Designing a minibinder against Neisseria single-stranded DNA-binding protein

How do you grip a protein surface where greasy side chains lie among charged ones? Covering the hydrophobic patches can also take water away from nearby charges, so a binder must fit both shape and chemistry. That is the problem posed by this site on the single-stranded DNA-binding protein from Neisseria, a stretch of β-strands and loops. Every structure and outcome here is a computer prediction, and none has been measured.

The target sequence: MPYDNTLHLMGFLGSDPEGGYFNDGTAHAKLSLAVNEKRRGRNGEQIEHTEWFSILLREKSAEFAMQYLKKGNCVSVWGSIWSRHFTDKQGSERTLYEVRGNKVKFISAKQSEVSERDTGDGGAAAYLG

The starting binder, 63 residues long: DKEKELRREMFEEAIDIAEDLGADSIDMAVYPRPNGRFILFADAKFDDGDYSLFTIERRLKKQ

This is the structural model for those sequences.
């Protein structure tokens, strides 16, 4: 029975990865990923929009992120999207929405060059951070 | 103190969510961050080997 549940995002980290280890040794981390979209407006002008994603990582990908990634890095994330539906204790129906990242790849270290000189193009750096 | 109360509330909230999800058990870790922010990671585990990893973020209130 065919199906697909695939997500790929590429963007810049707005902060250092946050995470650690549970008592059983399982690694966990959270990425704050800015995906900057450019499109053409009705009058031909360039419109920019930044969409922010929270990506939760587990085990080896969490360890990689905590060890190698930092604010300003460009990264790619592959994973899937899951939801869990439940009724909370107040009787309200709720949905817990998760992005399960299963692969993270470092693309570039843009922060080191831009951050040192960010007076002219600093809008993006200020926006991210 | 206020930090201890906040951490307790965050743990209670995570446990409530895991119970509402029908999880068998939960692993939790909470980390202090700059400016009075706290982030809790929770791994709610189910008896079929599945999991739900989620976070709760809170900030200490100013006096």
């Amino acid at each position: 029975m065919p199906y697909d549940n695939t997500l790929h995002l590429m963007g810049f980290l707005g902060s250092d990865p946050e995470g650690g280890y549970f008592n059983d040794g399982t690694a966990h981390a959270k990425l704050s990923l800015a995906v900057n979209e450019k499109r053409r407006g009705r009058n031909g002008e360039q419109i920019e929009h930044t969409e922010w994603f929270s990506i939760l990582l587990r085990e080896k990908s969490a360890e990689f992120a905590m060890q190698y990634l930092k604010k300003g890095n460009c990264v790619s994330v592959w994973g899937s999207i899951w939801s869990r539906h439940f009724t909370d204790k107040q009787g309200s129906e709720r949905t817990l929405y998760e992005v399960r990242g299963n692969k993270v790849k470092f693309i570039s270290a843009k922060q080191s060059e831009v951050s040192e000189r960010d007076t002219g193009d600093g809008g993006a750096a200020a926006y991210l951070g | 103190d206020k930090e201890k109360e906040l951490r307790r509330e965050m743990f209670e909230e995570a446990i409530d969510i895991a119970e509402d999800l029908g999880a068998d058990s939960i692993d939790m870790a909470v980390y202090p961050r700059p400016n009075g922010r706290f982030i809790l990671f929770a791994d709610a585990k189910f008896d079929d080997g599945d999991y739900s990893l989620f976070t709760i973020e809170r900030r200490l209130k100013k006096q």

The binder meets the site with a helix and three strands. Each mutant is compared with the parent sequence, meaning the best design so far. Replacements are always in the binder, and the residues they touch belong to the target.

1. F41M+Y51F changes two aromatics. Phe41, on the second strand, lies against the target's Glu18, Gly19, Phe22, His28, Ala29 and Lys30; Tyr51, on the third, touches Arg58 and Arg100. Predicted binding comes out far weaker than for the parent sequence. No reliable pose emerges, and the two effects cannot be separated.

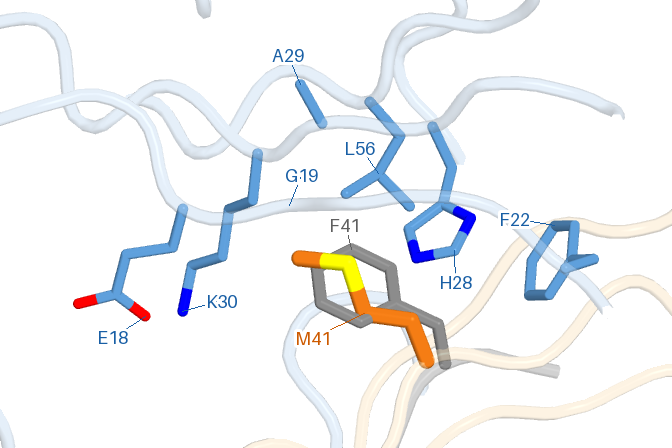
F41M near the target's Phe22, His28 and Lys30, with the old side chain gray, the new one orange and target residues blue. Dashes in these pictures mark polar contacts in a single prediction; the text follows the consensus of the predictions, so the two can differ.

2. L53M alters a third-strand leucine resting on Phe22, Leu56 and Arg58. This mutant is predicted to bind more avidly, and becomes the parent sequence. Met53 keeps those partners, reaches His28 and makes a backbone hydrogen bond to Glu98, although the binder's Tyr51 and Ser52 loosen from Arg84. A longer, flexible hydrophobic chain probably fits this patch better.

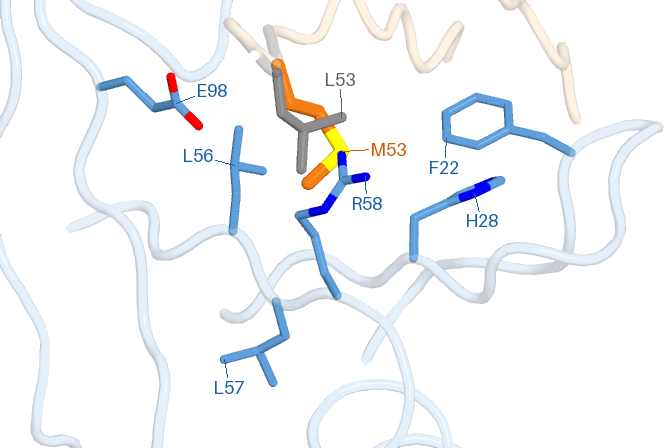
L53M with the target's Phe22, His28, Leu56, Arg58 and Glu98.

3. D27E+F54L replaces first-strand Asp27, which touches Phe22 near the like-charged Asp24, and Phe54, which rests on Leu96. Applied to the parent sequence, the pair is predicted to be binding-neutral and is not kept. Glu27 still faces an acid and Leu54 only grazes Leu96, suggesting that close packing there matters little.

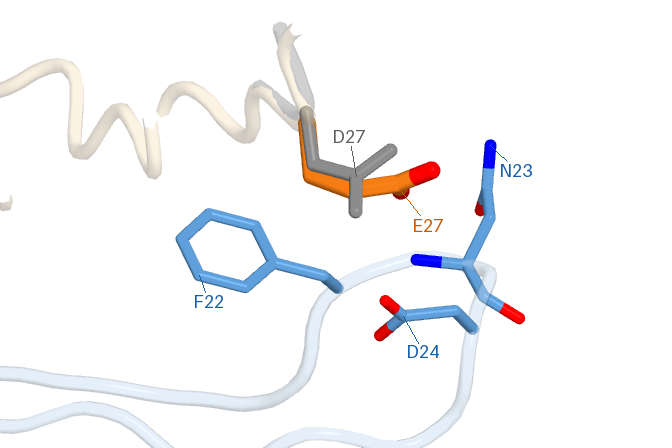
D27E beside the target's Phe22 and Asp24.

4. R37N+A42F changes second-strand Arg37, salt-bridged to Glu18, and Ala42, which grazes Phe22. Against the target, this makes for a much worse predicted binder. Asn37 has no stable partner, Phe42 gains none, and the binder's Glu57 loses its salt bridge to Lys30. Either the lost charge pairs or crowding by the new ring could be responsible.

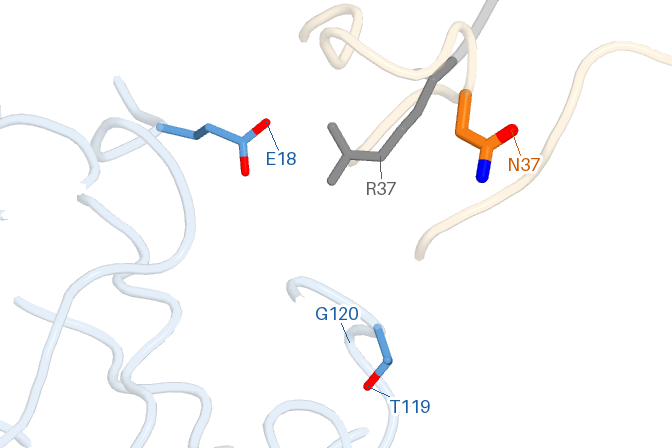
R37N near the target's Glu18.

5. F41M now comes alone, removing the ring that spans the target from Glu18 to Lys30. Modelled binding comes out far weaker. Met41 loses Glu18 and Gly19, and the binder's Tyr31 loses its hydrogen bond to the Tyr21 backbone. The flat ring seems both to cover this surface and to support neighboring contacts.

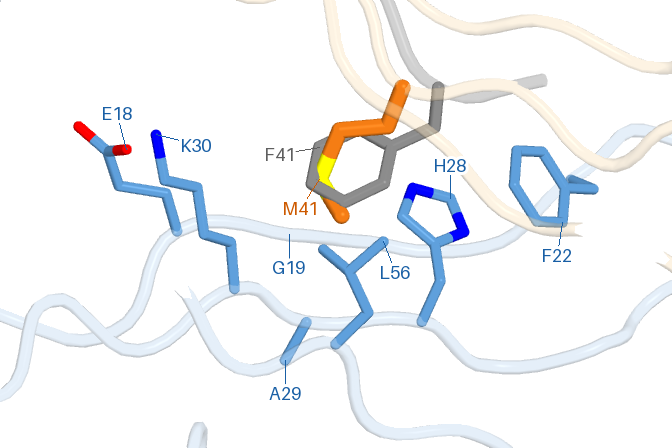
F41M with the target's Glu18, Gly19, Phe22, His28 and Lys30.

6. Y51E+S52T alters the third strand, where Tyr51 leans on Arg58 and Ser52 brushes Arg84, Leu96 and Glu98. The mutant is expected to bind more avidly, and both replacements enter the parent sequence. Glu51 forms a salt bridge with Arg58 and keeps the backbone bond to Arg100, while Thr52 settles against Arg84 and Leu96. Charge pairing and a strand-friendly branched side chain may both help.

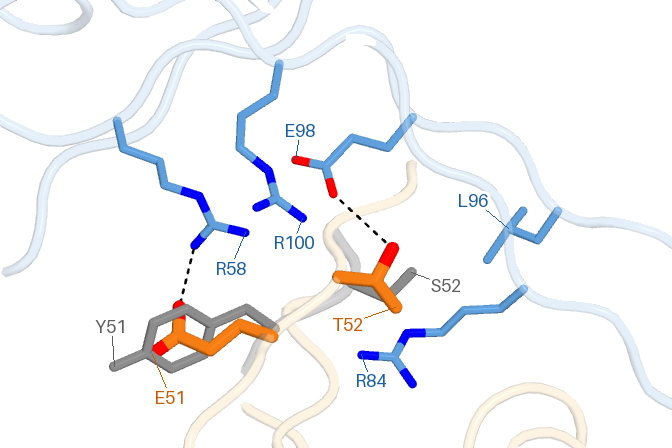
Y51E+S52T among the target's Arg58, Arg84, Leu96 and Arg100.

7. D20E+D27I+E57N changes three acids: helical Asp20 touches Phe86 and Asp88 and pairs with Lys89, Asp27 touches Phe22, and Glu57 pairs with Lys30. The combination is computed to be binding-neutral, so the parent sequence stays. Glu20 hydrogen-bonds to the Lys89 backbone, Ile27 touches Phe22 and Asp24, and Asn57 turns to Gly120. These contacts may offset the lost salt bridges.

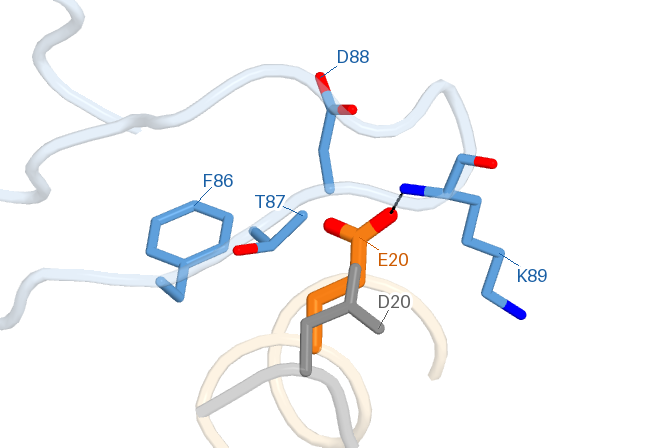
D20E near the target's Phe86, Asp88 and Lys89.

8. D27N+R33K+D50E replaces Asp27 beside Asp24, Arg33 paired with Glu18, and Asp50 paired with Arg84. This makes for an essentially unchanged binder in the prediction, and is set aside. Asn27 hydrogen-bonds to Asp24, and Lys33 and Glu50 preserve their salt bridges. The binder's Arg37 lets go of Glu18, so that bridge alone may not explain mutant 4.

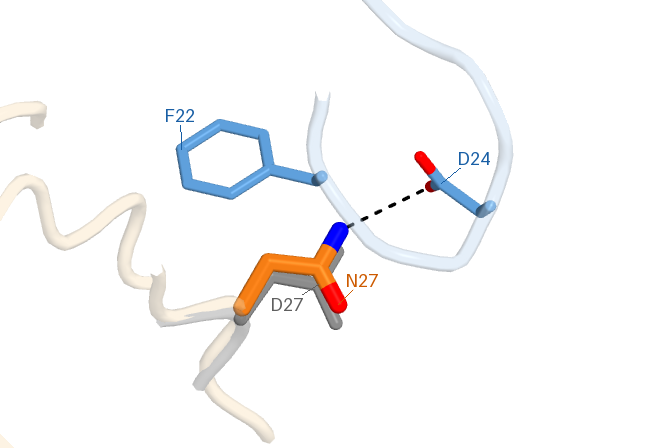
D27N with the target's Phe22 and Asp24.

9. R59Y replaces a third-strand arginine with no lasting target contact. Predicted binding comes out about equal, and Arg59 stays. The tyrosine finds no steady partner either, as expected of a position outside the interface.

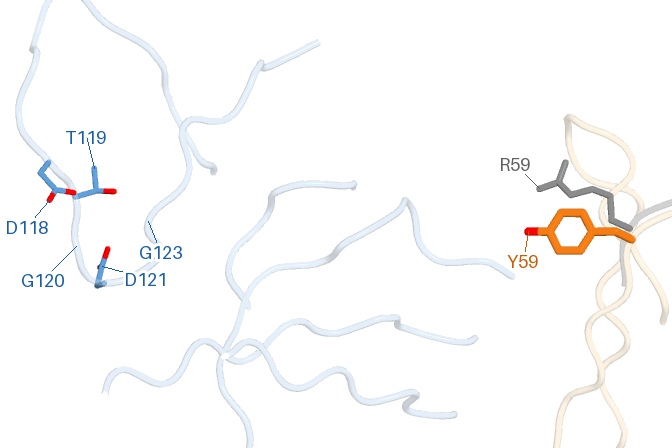
R59Y near the target's Asp118, Thr119 and Gly120.

10. M10Q+A29W+F46E changes Met10, which has no steady partner, Ala29, which sits against Phe22, and Phe46, which rests on Arg84. The mutant is expected to bind far less avidly. It has no dependable pose. Tryptophan may be too large for an alanine's space, but the other replacements could matter as much.

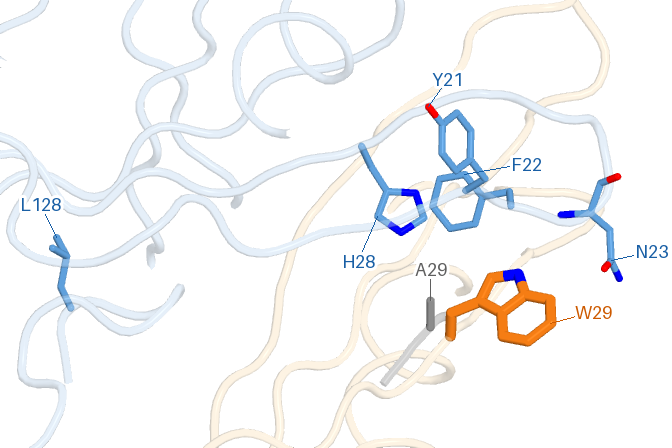
A29W beside the target's Tyr21, Phe22 and His28.

11. Y31F removes a single hydroxyl. First-strand Tyr31 lies over Gly19, Gly20 and His28, and hydrogen-bonds to His28 and the Tyr21 backbone. The replacement is predicted to disfavor binding strongly. Phe31 keeps the packing but loses the hydrogen bonds, which points to the hydroxyl as an anchor.

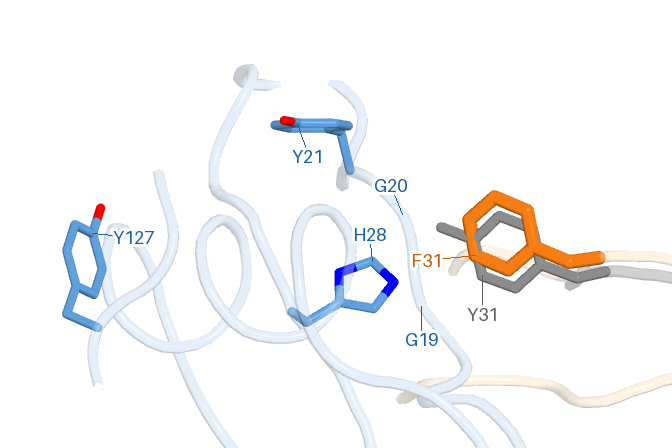
Y31F with the target's Gly19, Gly20, Tyr21 and His28.

12. L21M+D27N+D43A alters helical Leu21, on Arg84, Phe86 and Leu96; Asp27, near Asp24; and Asp43, which touches Phe22 and pairs with Arg58. This makes for a better predicted binder, and all three join the parent sequence. Met21 retains Arg84 and Phe86, Asn27 hydrogen-bonds to Asp24, and Ala43 keeps Phe22, leaving Arg58 to the binder's Glu51. Shedding charge around Phe22 may help, though D27N also appeared in a neutral mutant and no replacement can claim the gain alone.

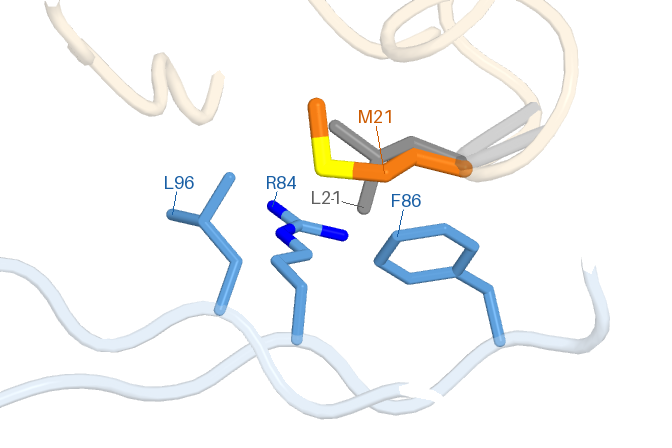
L21M against the target's Arg84, Phe86 and Leu96.

13. K2R+E19K+M28L changes Lys2, which has no steady partner, Glu19, which pairs with Lys89, and Met28, which skims Phe22. Computed binding comes out about equal, and the mutant is not adopted. The pose shifts and Lys19 makes no stable contact, so this helix salt bridge looks dispensable.

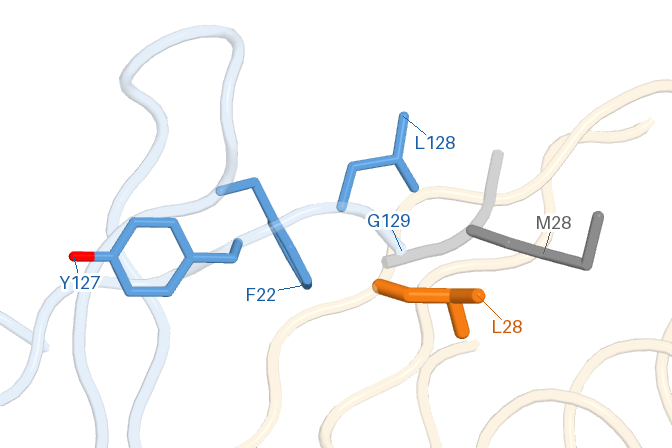
M28L near the target's Phe22, Tyr127 and Leu128.

14. Y31P+F46D+E57V replaces Tyr31 at His28, Phe46 at Arg84 and Glu57 at Lys30. The mutant is predicted to bind much less avidly. No trustworthy pose is found. Proline lacks the tyrosine's hydroxyl and suits strands poorly, a plausible cause, though not an isolated one.

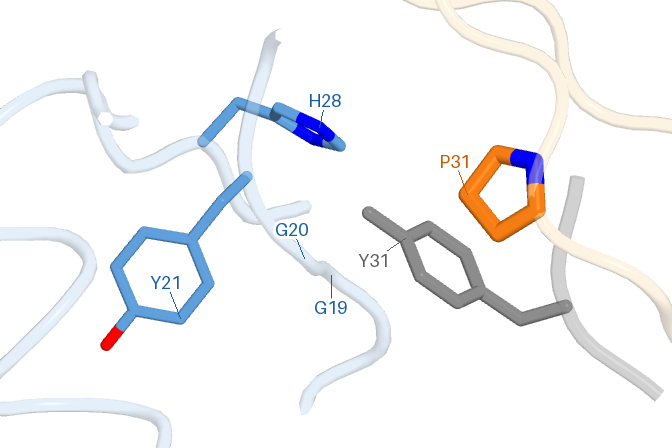
Y31P by the target's Gly19, Gly20, Tyr21 and His28.

15. D16L+A42S+F46L changes helical Asp16, paired with Lys89, along with Ala42 near Phe22 and Phe46 on Arg84. Together they are predicted to disfavor binding sharply, again without a credible pose. Every mutant lacking Phe46 fares badly, hinting that its ring matters, but each carries other replacements.

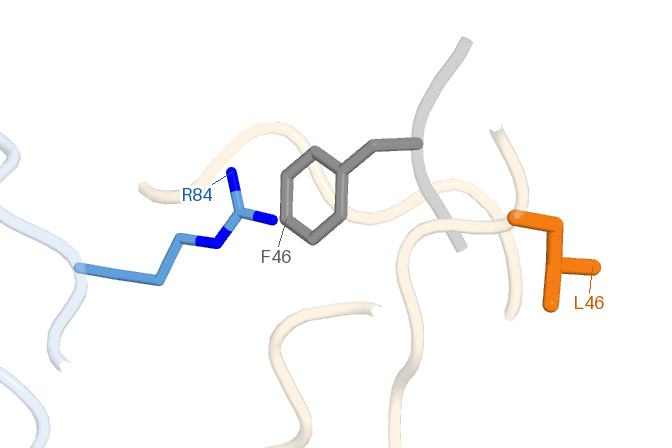
F46L and the target's Arg84, with the mutant laid onto the earlier design's pose.

16. F41W+A42G enlarges the ring lying on Phe22, His28 and Lys30, and trims its neighbor, which grazes Phe22. This makes for a far worse modelled binder. Trp41 keeps all of Phe41's partners, so the contacts explain little. The larger ring may fit awkwardly, or glycine may loosen the strand.

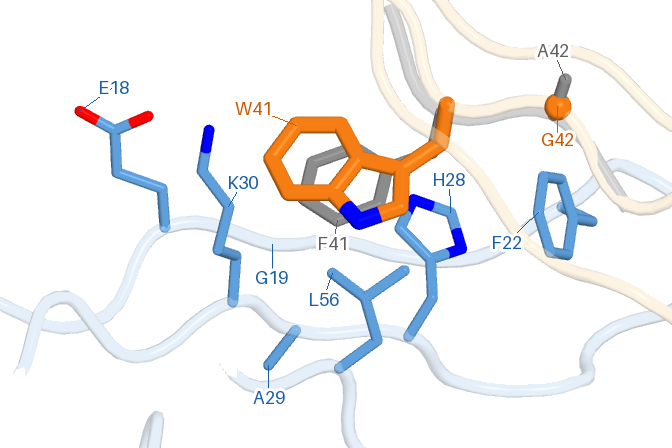
F41W+A42G with the target's Glu18, Phe22, His28 and Lys30.

17. M28Y+F41M+A43G changes three residues that meet Phe22, Met28 only lightly. Predicted binding comes out weaker than for the parent sequence. Met41 retains only His28, Ala29 and Lys30, Tyr28 and Gly43 just brush Phe22, and the binder's Tyr31 again loses the Tyr21 backbone. Thinner coverage of this loop is the likely cause.

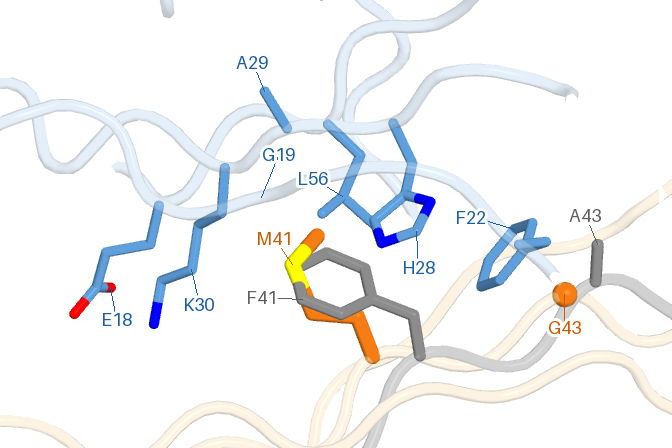
M28Y+F41M+A43G, showing only F41M and A43G, near the target's Phe22, His28 and Lys30.

18. D16S replaces a helical acid salt-bridged to Lys89. The mutant is expected to bind about as well as the parent sequence, which is retained. Ser16 hydrogen-bonds to Lys89 instead, so a neutral polar group seems sufficient.

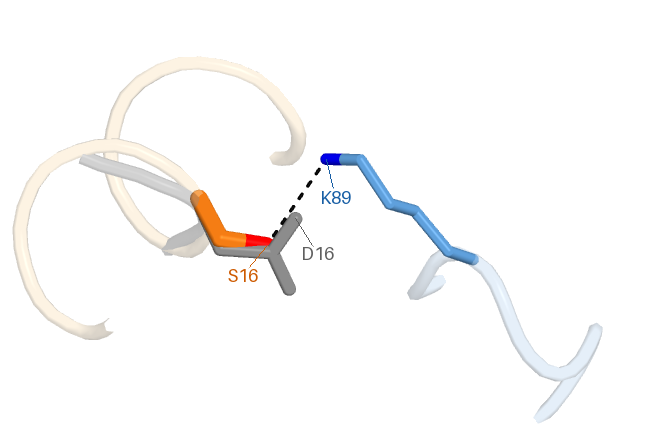
D16S beside the target's Lys89.

19. M21D puts an acid where the helix rests on Arg84 and Phe86. It is predicted to disfavor binding heavily. Asp21 finds no stable partner despite the arginine, and the binder's Asp16 and Glu19 both lose Lys89. A hydrophobic side chain here probably seats the helix.

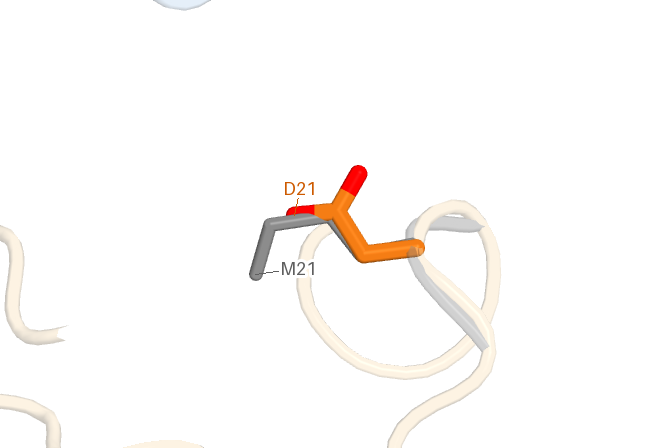
M21D, with the old binder laid onto the new pose and no target residue close enough to draw.

The best design is mutant 12, carrying L21M+D27N+D43A+Y51E+S52T+L53M. It is predicted to bind far better than the starting design, with a confidently modelled interface.

Its sequence: DKEKELRREMFEEAIDIAEDMGADSINMAVYPRPNGRFILFAAAKFDDGDETMFTIERRLKKQ

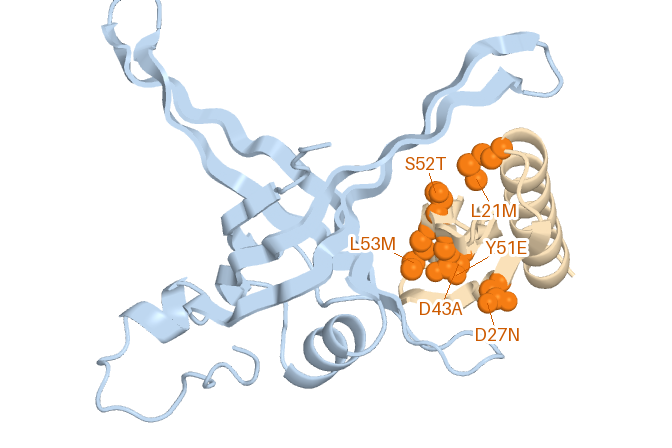
The final complex, with the target pale blue, the binder pale orange and side chains that differ from the start as orange spheres.

So what does this target want? The predictions favor tyrosine at binder position 31, hydrogen-bonded to the target's His28 and Tyr21 backbone, and phenylalanine at 41, spread across the Phe22 and His28 patch. They favor methionine over leucine at 53, against the target's Leu56 and Arg58, and a hydrophobic residue at 21, against its Arg84 and Phe86. With less certainty, since they arrived in groups, they favor Glu51 and Thr52 facing the target's arginines, and uncharged Asn27 and Ala43 around its Phe22.

Individual salt bridges at the edges, such as those from the binder's Asp16 and Glu19, look negotiable. Avoid removing the Tyr31 hydroxyl, swapping Phe41 for methionine or placing an acid at 21. Be cautious with the binder's Ala29, Ala42 and Phe46 too: they were only changed alongside other residues, but always with a large predicted loss.